Biochemist: One lysine stands out on the face of SdpR that this nanobody covers: a positive charge in a loop, right beside a strand. SdpR is a transcriptional repressor from Planctomycetota, and the sequence here may be only one domain of it.
Target, SdpR: MAEPSRTPEIECAVFLKALGDPLRLQIVRGLQSGPLSVSDIALSLDQEIGVVSHHLRVLFHAHVVTTQRDGKFIYYSLSEDLLNPRTRKQLLDFGCCKLDIGPMTTH
Starting nanobody: QVQLQESGGGLVQAGGSLRLSCAASGTTISDKAMGWYRQAPGKQREWVAGIFSNGNTEYADFVKGRFTISRDNAKNTVFLQMNSLKPEDTAVYYCNRPGGGLLSSGYPWGKGTQVTVSS

Predicted complex (target, then binder):
């Protein structure tokens, strides 16, 4: 008998675990403005690149963020699979739950 | 209003050195993370070096060992010492604190300072 696919509760728990850190929430909110490199996030949050890189790996493995190379740098974005463009990247849909991470800053 | 003024650029032979300055007005930068960026024609602006509020520094791999970022809090100024310059370093250099919307607003970009390295 084949194992069933991951349940929505298991997937939701993975996302909630990845977001259960103040710095990772700050990173996610920063990415509402568009793609950012590790160095941009680090300078914006006044956090060392190694610390930010660690948190981005946690978010990446949980599929909260995606990457794209642009020249010498890797840029991170919020995963399109979790977003509806009409909410300006404010609502993350995890299947069994949705998280309102607040309005995108316009500064 | 916050203004950033970059200076110290110029024309230099490969292997030479330049020291760039970034003077801030309308804000105090001694307690903030600040970065140097550069932009060559037709390319995206790219991060070069950063100095954090605690004084720690970090560098892009392509400048590591050649460039040094520092600041003088009494002068409200950030510096970039550039040694062993290569033609690939030719660009307009800018200082800034990028906005991310969370802890701080970004600053308006200055005019930058041109660095040209001849072979």
């Amino acid at each position: 008998m084949a194992e069933p696919s991951r349940t929505p509760e298991i997937e939701c728990a993975v996302f909630l675990k990845a977001l259960g850190d103040p710095l990772r929430l700050q990173i996610v909110r920063g990415l509402q403005s568009g793609p950012l490199s590790v160095s941009d996030i680090a300078l914006s949050l006044d956090q060392e690149i190694g610390v930010v890189s660690h948190h981005l790996r946690v978010l990446f493995h949980a599929h909260v963020v995606t990457t794209q190379r642009d020249g010498k740098f890797i840029y991170y974005s919020l995963s399109e699979d979790l977003l509806n463009p009409r909410t300006r990247k404010q609502l993350l849909d995890f299947g069994c739950c949705k998280l309102d991470i607040g309005p995108m800053t316009t500064h | 209003q916050v203004q950033l003024q970059e200076s110290g650029g110029g024309l230099v032979q490969a292997g030479g050195s330049l020291r760039l300055s970034c003077a801030a007005s309308g804000t105090t930068i001694s307690d903030k993370a600040m970065g140097w960026y550069r932009q060559a024609p037709g390319k995206q602006r790219e991060w070069v070096a950063g100095i954090f509020s605690n004084g720690n520094t970090e560098y892009a791999d392509f400048v590591k060992g050649r460039f040094t970022i520092s600041r003088d809090n009494a002068k409200n100024t950030v510096f970039l010492q550039m040694n062993s310059l290569k033609p690939e370093d030719t660009a307009v250099y800018y200082c800034n604190r990028p906005g991310g919307g969370l802890l701080s607003s970004g600053y308006p970009w200055g005019k930058g300072t041109q660095v040209t390295v001849s072979s």
Numbering simply runs along each chain. That lysine is the target's K72. What meets it?

Structural biologist: The binder's framework residue E46, through a salt bridge, while the binder's R38 sits close by with the same charge as K72. Elsewhere, the binder's CDR2 lies over target residues D46 to I49, and its CDR3 lies along the helix residues G30 and L43 to L45. Keep in mind that the structures and the outcomes are all computed; no experiment has checked any of them.

Biochemist: The first mutant combines N56→H in CDR2 with G101→P and L103→Y in CDR3. N56 hydrogen-bonds to the target's E48, G101 only grazes T105, and L103 packs against L45. Does this mutant bind the target more or less avidly?

Structural biologist: More avidly, by prediction, so it becomes the incumbent. P101 now packs against Q26, G30, I41 and L45 of the target. H56 rests on E48 without the hydrogen bond, and Y103 merely brushes S44. Proline's nonpolar surface suits I41 and L45, which may help, but the three mutations aren't separated.

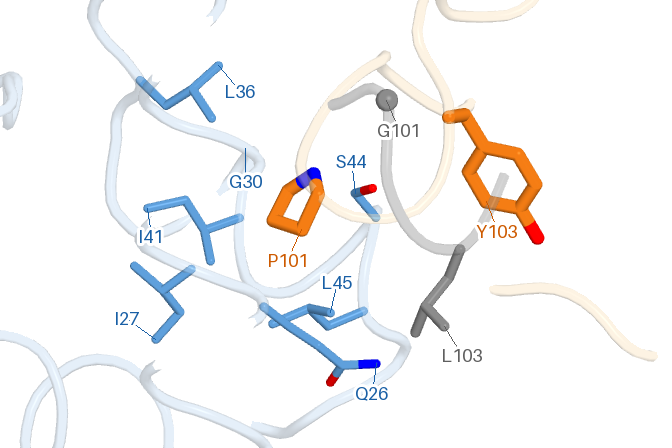
Close-up of G101→P and L103→Y, old side chains gray, new ones orange and target residues blue, including Q26, G30, I41 and L45, with the old binder laid onto the new pose. Each close-up shows one of several predicted models, with close polar atoms joined by dashes; the description keeps to bonds found in a majority of the models.

Biochemist: Next, E58→N, P98→G and P101→A together. E58, in CDR2, packs on the target's I49 but lies near the like charge of E48. P98 packs on D40 and L43, and P101 fills the spot just described. Does the trio strengthen or weaken the complex with the target?

Structural biologist: It weakens it greatly, according to the model, which cannot place the mutant reliably. The incumbent stays. G98 has no side chain to set against L43, a plausible contributor, though any of the three could be responsible.

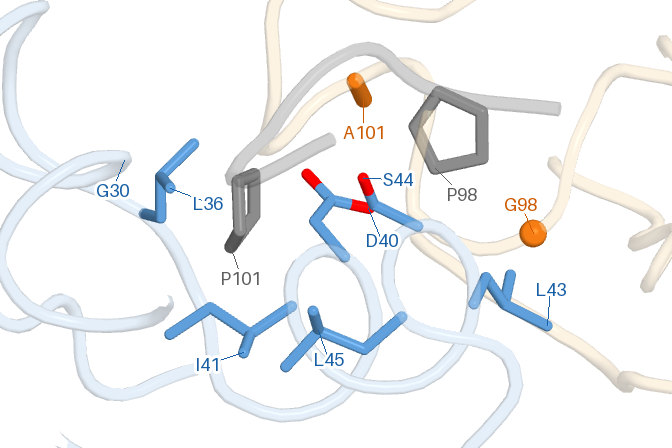
Close-up of P98→G and P101→A, the variant laid onto the earlier design's pose, with target residues including D40, L43 and L45.

Biochemist: Now F52→K, H56→R and L102→H. F52 packs on a run of target residues from A42 to E48, H56 rests on E48, and L102 packs on L45 while its backbone hydrogen-bonds to S44. Hypothetically, would these make the binder worse at binding the target or better?

Structural biologist: Much worse, the predictions suggest, and the incumbent is kept. No dependable arrangement of the complex emerges, so there are no new contacts to read. Lysine is a poor replacement for an aromatic ring lying against A42 and L43, even with acidic residues nearby; that is one likely reason among three mutations.

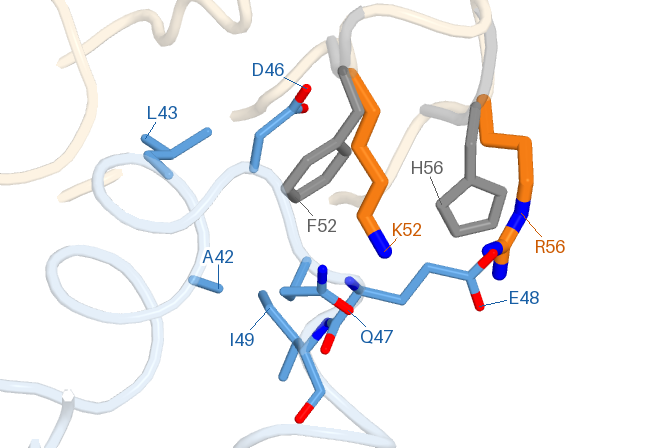
Close-up of F52→K and H56→R, the variant laid onto the earlier design's pose, with target residues including L43, D46 and E48.

Biochemist: P101→R comes alone. P101 packs on the target's Q26, G30, I41 and L45. Is binding to the target diminished in this mutant?

Structural biologist: Yes, severely diminished in the prediction, and the incumbent holds. The model loses its grip on how the two proteins fit together. Because this mutation stands alone, the drop belongs to it. Arginine is long and charged, which probably suits the nonpolar surface of I41 and L45 badly.

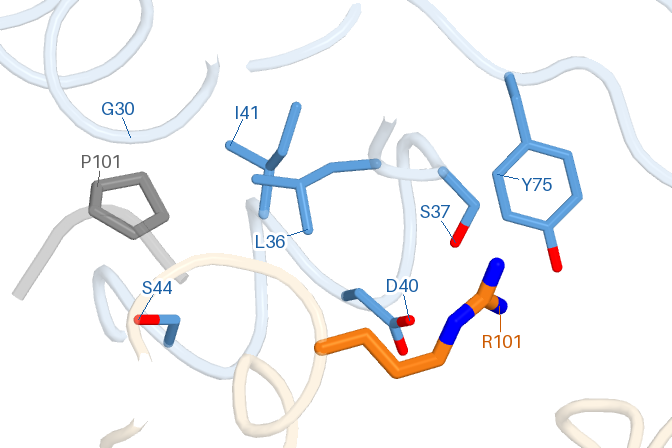
Close-up of P101→R, the variant laid onto the earlier design's pose, with target residues including G30, L36, I41 and S44.

Biochemist: Tag the next mutant better, worse or tie: G35→N in CDR1, S53→V in CDR2 and G100→F in CDR3. G35 grazes the target's L43. S53 hydrogen-bonds to D46 through both backbone and side chain. G100 lightly touches G30, L36 and S44.

Structural biologist: Worse, and by a wide margin in the modelled ranking; the incumbent is unchanged. The binding arrangement is left uncertain. Valine's side chain cannot hydrogen-bond to D46 as serine's does, which may matter, but the result doesn't say which mutation does the harm.

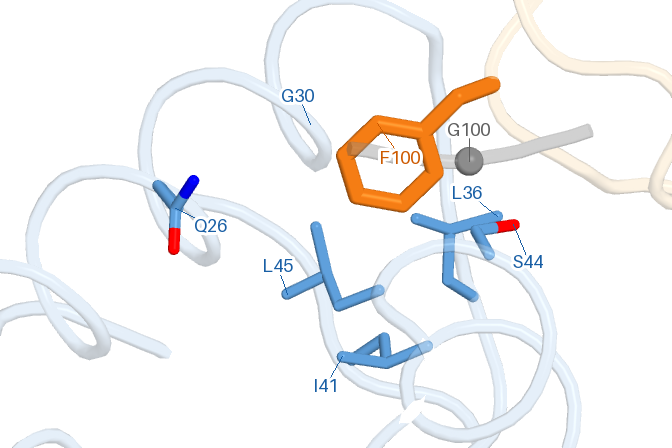
Close-up of G100→F, with target residues including Q26, G30, L36 and L45.

Biochemist: S53→Y isolates that CDR2 position, where serine holds the target's D46 with two hydrogen bonds. Does the mutant bind more or less avidly?

Structural biologist: Far less avidly, it is predicted, so the incumbent remains. The model finds no pose it can trust. Tyrosine keeps a hydroxyl, so lost polarity is an unlikely explanation; its much greater bulk is the likelier problem.

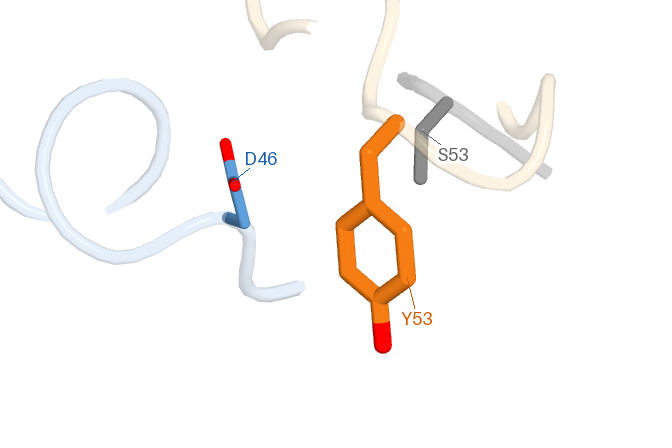
Close-up of S53→Y beside the target's D46.

Biochemist: Three CDR3 mutations follow: P98→V, L102→S and S104→Q. P98 packs on the target's D40 and L43, L102 packs on L45 and makes a backbone hydrogen bond to S44, and S104 packs on T106. Does this strengthen or weaken the complex?

Structural biologist: It weakens it heavily in the model's estimate, and the incumbent stands. Once more the complex has no well-defined geometry. Serine gives up leucine's nonpolar packing on L45, which may contribute, but the mutations can't be told apart here.

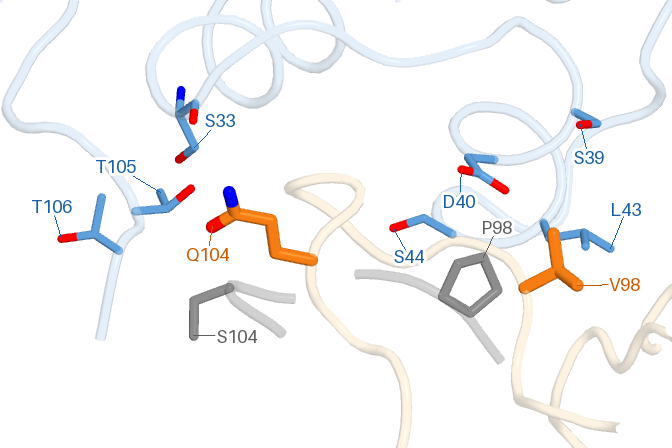
Close-up of P98→V and S104→Q, the variant laid onto the earlier design's pose, with target residues including D40, L43, S44 and T106.

Biochemist: G100→L is a single mutation. The glycine only grazes the target's G30, L36 and S44. Hypothetically, would leucine there make the binder worse or better?

Structural biologist: Better, by prediction, and this mutant is the new incumbent. L100 packs on G30, S44 and L45. Its neighbors resettle: P101 moves its packing to S33, L102 reaches M104, and Y103 packs on Q26. The likely gain is a nonpolar side chain where glycine offers none.

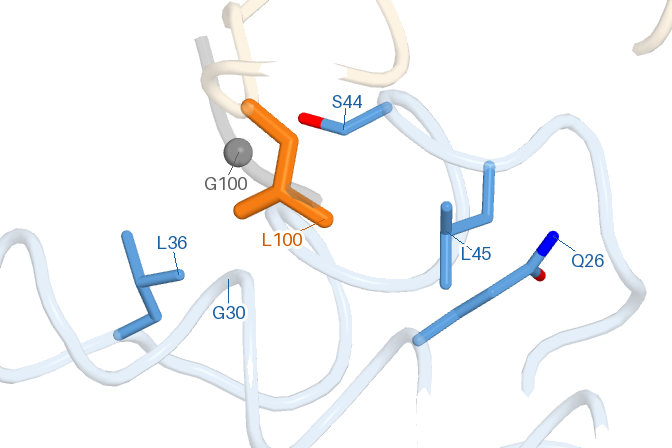
Close-up of G100→L, with target residues Q26, G30, L36, S44 and L45.

Biochemist: On that background, take P98→L, L102→Y and Y103→F. P98 packs on the target's D40 and L43, with a backbone hydrogen bond to S44. L102 packs on M104, T105 and T106. Y103 packs on Q26, R29 and L45 and hydrogen-bonds to R29. Is binding diminished?

Structural biologist: Yes, very much so in the prediction, and the incumbent is retained. The binder settles in a different pose. L98 now packs on the target's P35 and Y75, Y102 has no steady partner, and F103 packs on L43 and S44. Phenylalanine lacks the hydroxyl to hydrogen-bond with R29, but that alone needn't explain a changed pose.

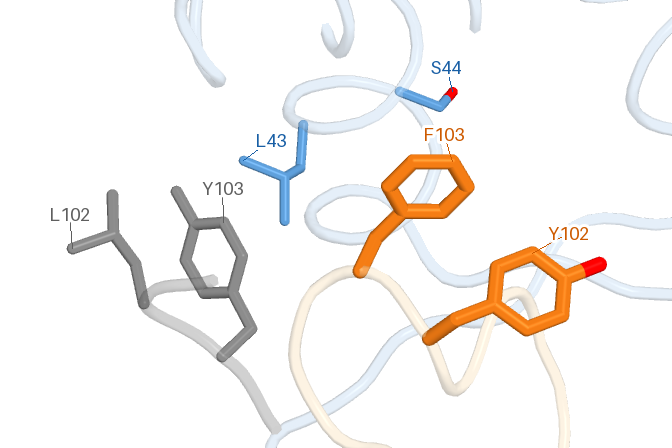
Close-up of L102→Y and Y103→F, the old binder laid onto the new pose, with target residues L43 and S44.

Biochemist: Tag this one: M34→H in CDR1, with P98→F and G99→L in CDR3. M34 and G99 graze the target's L43 and S44 respectively, while P98 packs on D40 and L43 and keeps its backbone bond to S44.

Structural biologist: Worse, by a large predicted margin; the incumbent keeps its place. The docking becomes ambiguous. F98 and L99 are both bulkier than what they replace and may crowd the loop, although M34→H could share the blame.

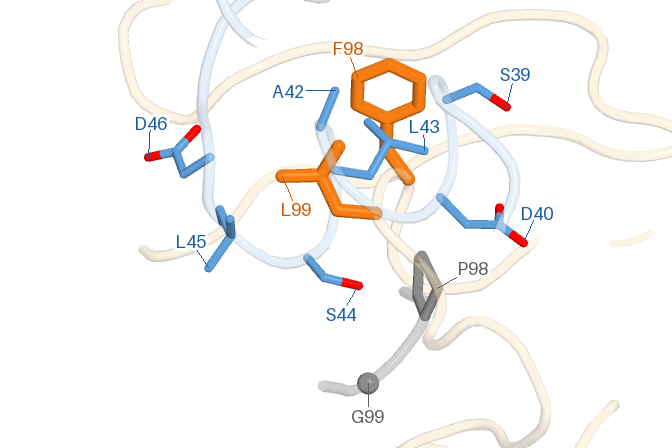
Close-up of P98→F and G99→L, the variant laid onto the earlier design's pose, with target residues including D40, L43 and S44.

Biochemist: Next, H56→K, L100→F and Y103→V. H56 packs on the target's E48, L100 on G30, S44 and L45, and Y103 on Q26, R29 and L45, with its hydrogen bond to R29. More avid or less?

Structural biologist: Less avid, it appears from the model, though not drastically, so the incumbent stays. K56 gains a salt bridge with E48, and F100 packs more widely, reaching I27, L36 and I41. V103 keeps Q26 and L45 but loses R29. Valine has neither ring nor hydroxyl, so that loss may outweigh the gains.

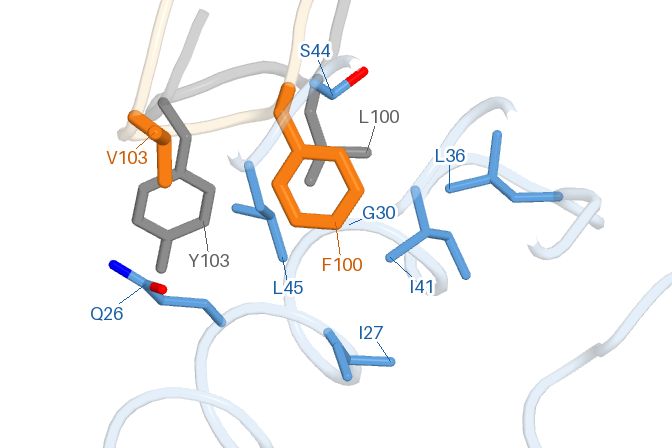
Close-up of L100→F and Y103→V, with target residues including Q26, G30, I41 and L45.

Biochemist: Consider E58→K, P98→L and L100→G. E58 packs on the target's I49 near the like-charged E48, P98 packs on D40 and L43, and L100 on G30, S44 and L45. Does this strengthen or weaken the complex?

Structural biologist: It weakens it badly, as modelled, and the incumbent is unaffected. The pose changes: K58 packs on the target's S77, L98 on P35 and Y75, and G100 barely meets D40. Glycine cannot supply leucine's packing. P98→L also appears in the earlier mutant with a changed pose, which is suggestive, but neither mutant isolates it.

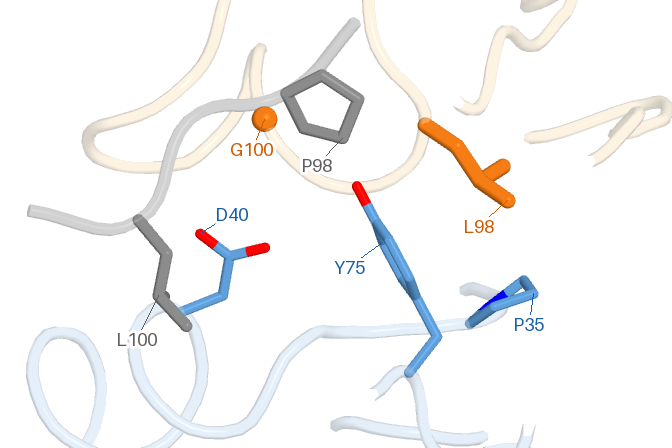
Close-up of P98→L and L100→G, the old binder laid onto the new pose, with target residues P35, D40 and Y75.

Biochemist: A subtler set: A33→V in CDR1, I51→M in CDR2 and L100→I. A33 packs on the target's L43 and D46, I51 has no steady contact, and L100 packs on G30, S44 and L45. Would this make the binder worse or better?

Structural biologist: Worse, in the computed ranking, by a moderate step; the incumbent remains. V33 keeps its contacts and M51 still has none. I100 reaches L36 but gives up L45, and hydrogen bonds from Y37 to D40 and from Y103 to R29 disappear. Isoleucine is as nonpolar as leucine, so its different shape may be what costs L45.

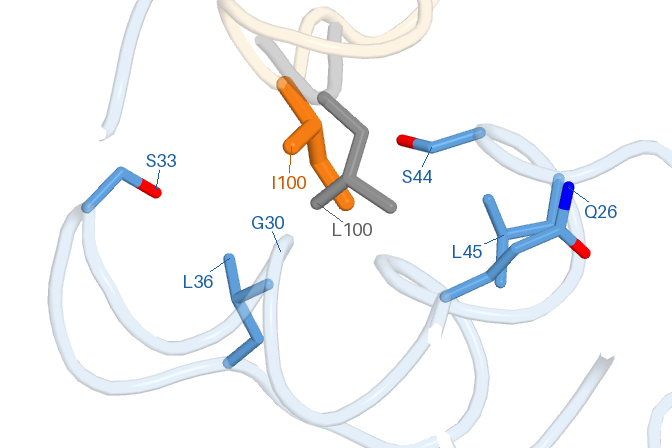
Close-up of L100→I, with target residues including G30, L36, S44 and L45.

Biochemist: S104→Q now comes by itself. The serine packs on the target's S44 and hydrogen-bonds to its backbone. Is binding diminished?

Structural biologist: No, it is predicted to be about the same, and the incumbent is kept. Q104 retains the hydrogen bond to the S44 backbone, as a polar side chain can. L100 picks up Q26 while Y103 lets go of L45, a roughly even trade.

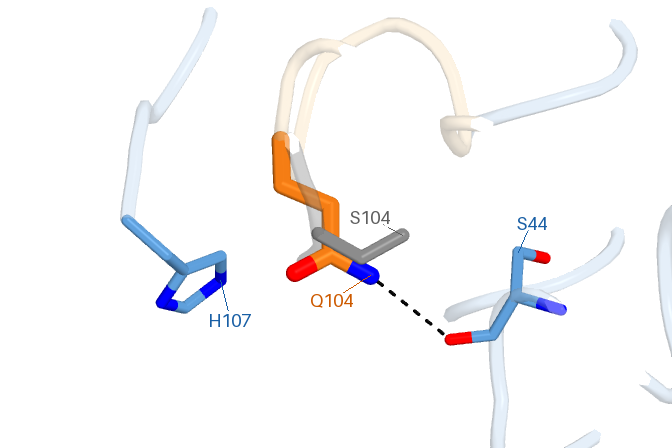
Close-up of S104→Q, with target residues S44 and H107.

Biochemist: Tag G99→D, another single mutation. The glycine just grazes the target's S44.

Structural biologist: A tie, on the model's reckoning, so the incumbent carries on. D99 has no steady contact. Y103 loses its hydrogen bond to R29 and S104 loses its own to the S44 backbone, yet the ranking hardly moves. The contacts don't explain why.

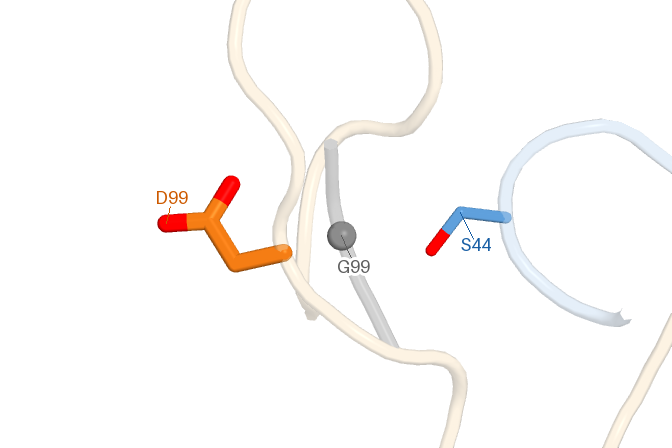
Close-up of G99→D beside the target's S44.

Biochemist: Now A33→R and M34→I in CDR1, with Y103→N in CDR3. A33 packs on the target's L43 and D46, M34 grazes L43, and Y103 packs on Q26, R29 and L45 and hydrogen-bonds to R29. More or less avid?

Structural biologist: Much less avid, the prediction says, and the incumbent stays put. R33 gains hydrogen bonds to the backbone of L43 and S44, but N103 has no steady contact. The pose shifts, and the framework loses Y37's bond to D40 and Q44's to D70. Asparagine has no aromatic ring to replace tyrosine's packing, though the larger R33 could equally drive the shift.

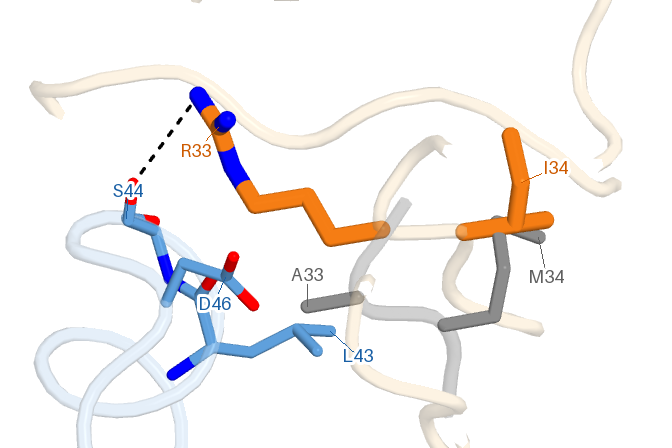
Close-up of A33→R and M34→I, with target residues L43, S44 and D46.

Biochemist: G35→H tests one CDR1 position alone, where glycine scarcely meets the target's L43. Does it strengthen or weaken the complex?

Structural biologist: It weakens it profoundly, by prediction, leaving the incumbent in place. The model no longer commits to a binding pose. Histidine adds a bulky ring where there was no side chain, and there may simply be no room for it.

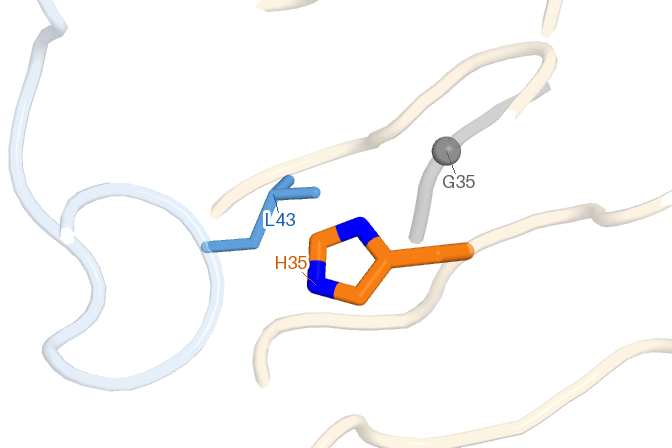
Close-up of G35→H beside the target's L43.

Biochemist: Then F52→I, P101→G and L102→N. F52 packs on the target's A42, L43, D46, Q47 and E48, P101 on S33, and L102 on M104, T105 and T106. Would these make the binder worse or better?

Structural biologist: Better, the model predicts, and this mutant becomes the incumbent. I52 stays on D46, Q47 and E48. G101 only grazes the target, but N102 packs on S33 and M104 and adds a backbone hydrogen bond to S33. L100 gains I41, and R97 hydrogen-bonds to the S44 backbone. Y103 loses L45 and its bond to R29, and S104 loses its bond too. The new contacts may outweigh those losses, but no single mutation earns the credit.

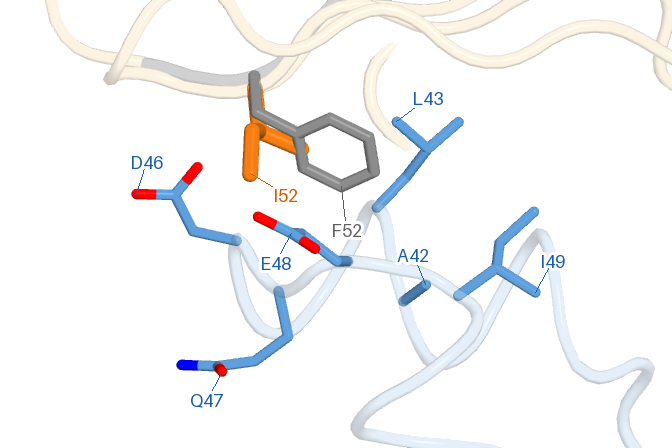
Close-up of F52→I, with target residues including A42, L43, D46 and E48.

Biochemist: So which design finishes on top, and how does it differ from the start?

Structural biologist: This last mutant, predicted to bind far better than the starting design. It carries F52→I, N56→H, G100→L, L102→N and L103→Y, and position 101 is glycine again.
Final nanobody: QVQLQESGGGLVQAGGSLRLSCAASGTTISDKAMGWYRQAPGKQREWVAGIISNGHTEYADFVKGRFTISRDNAKNTVFLQMNSLKPEDTAVYYCNRPGLGNYSSGYPWGKGTQVTVSS

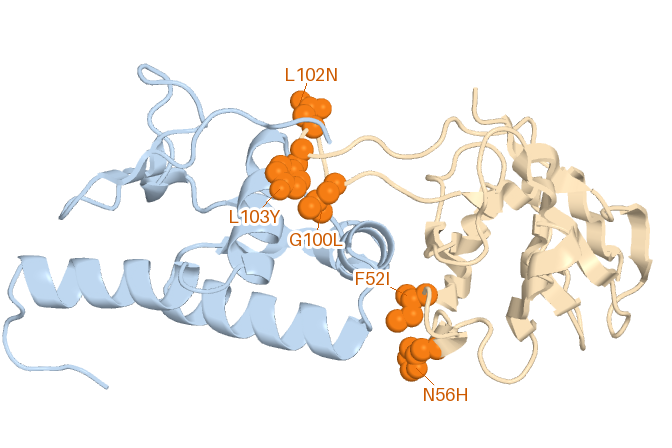
The whole final complex, target pale blue and binder pale orange, with the side chains that differ from the start shown as orange spheres.

Biochemist: What, then, does this target want from a binder?

Structural biologist: The predictions favor a nonpolar side chain at binder position 100, against the target's G30, L36, I41, S44 and L45. Leucine is the clearest case, since it improves the ranking alone; phenylalanine and isoleucine appear only in weaker combinations. At 103, tyrosine packs on Q26 and R29, and every mutant that replaces it ranks lower, always alongside other mutations.

In CDR2, keep 53 small and able to hydrogen-bond to D46; tyrosine there is strongly disfavored by itself. Position 52 seems to want a nonpolar side chain, and 56 does well with histidine on E48, though both rest on combined mutations. E58 sits near a like charge, yet both mutants that replace it fare far worse, again in company.

Keep P98 on D40 and L43: glycine, valine, leucine and phenylalanine all appear in much poorer mutants, though never alone. Avoid histidine at 35, and arginine at 101 in the setting where it was tried. Glycine at 101 works beside L100 and N102, but its own share is unknown. Positions 99 and 104 look more forgiving, since aspartate and glutamine respectively make little difference alone.

Finally, leave the framework contacts in place: E46 for K72, Y37 for D40 and Q44 for D70. They recur in the best design, but none is mutated here, so their individual worth is still an inference.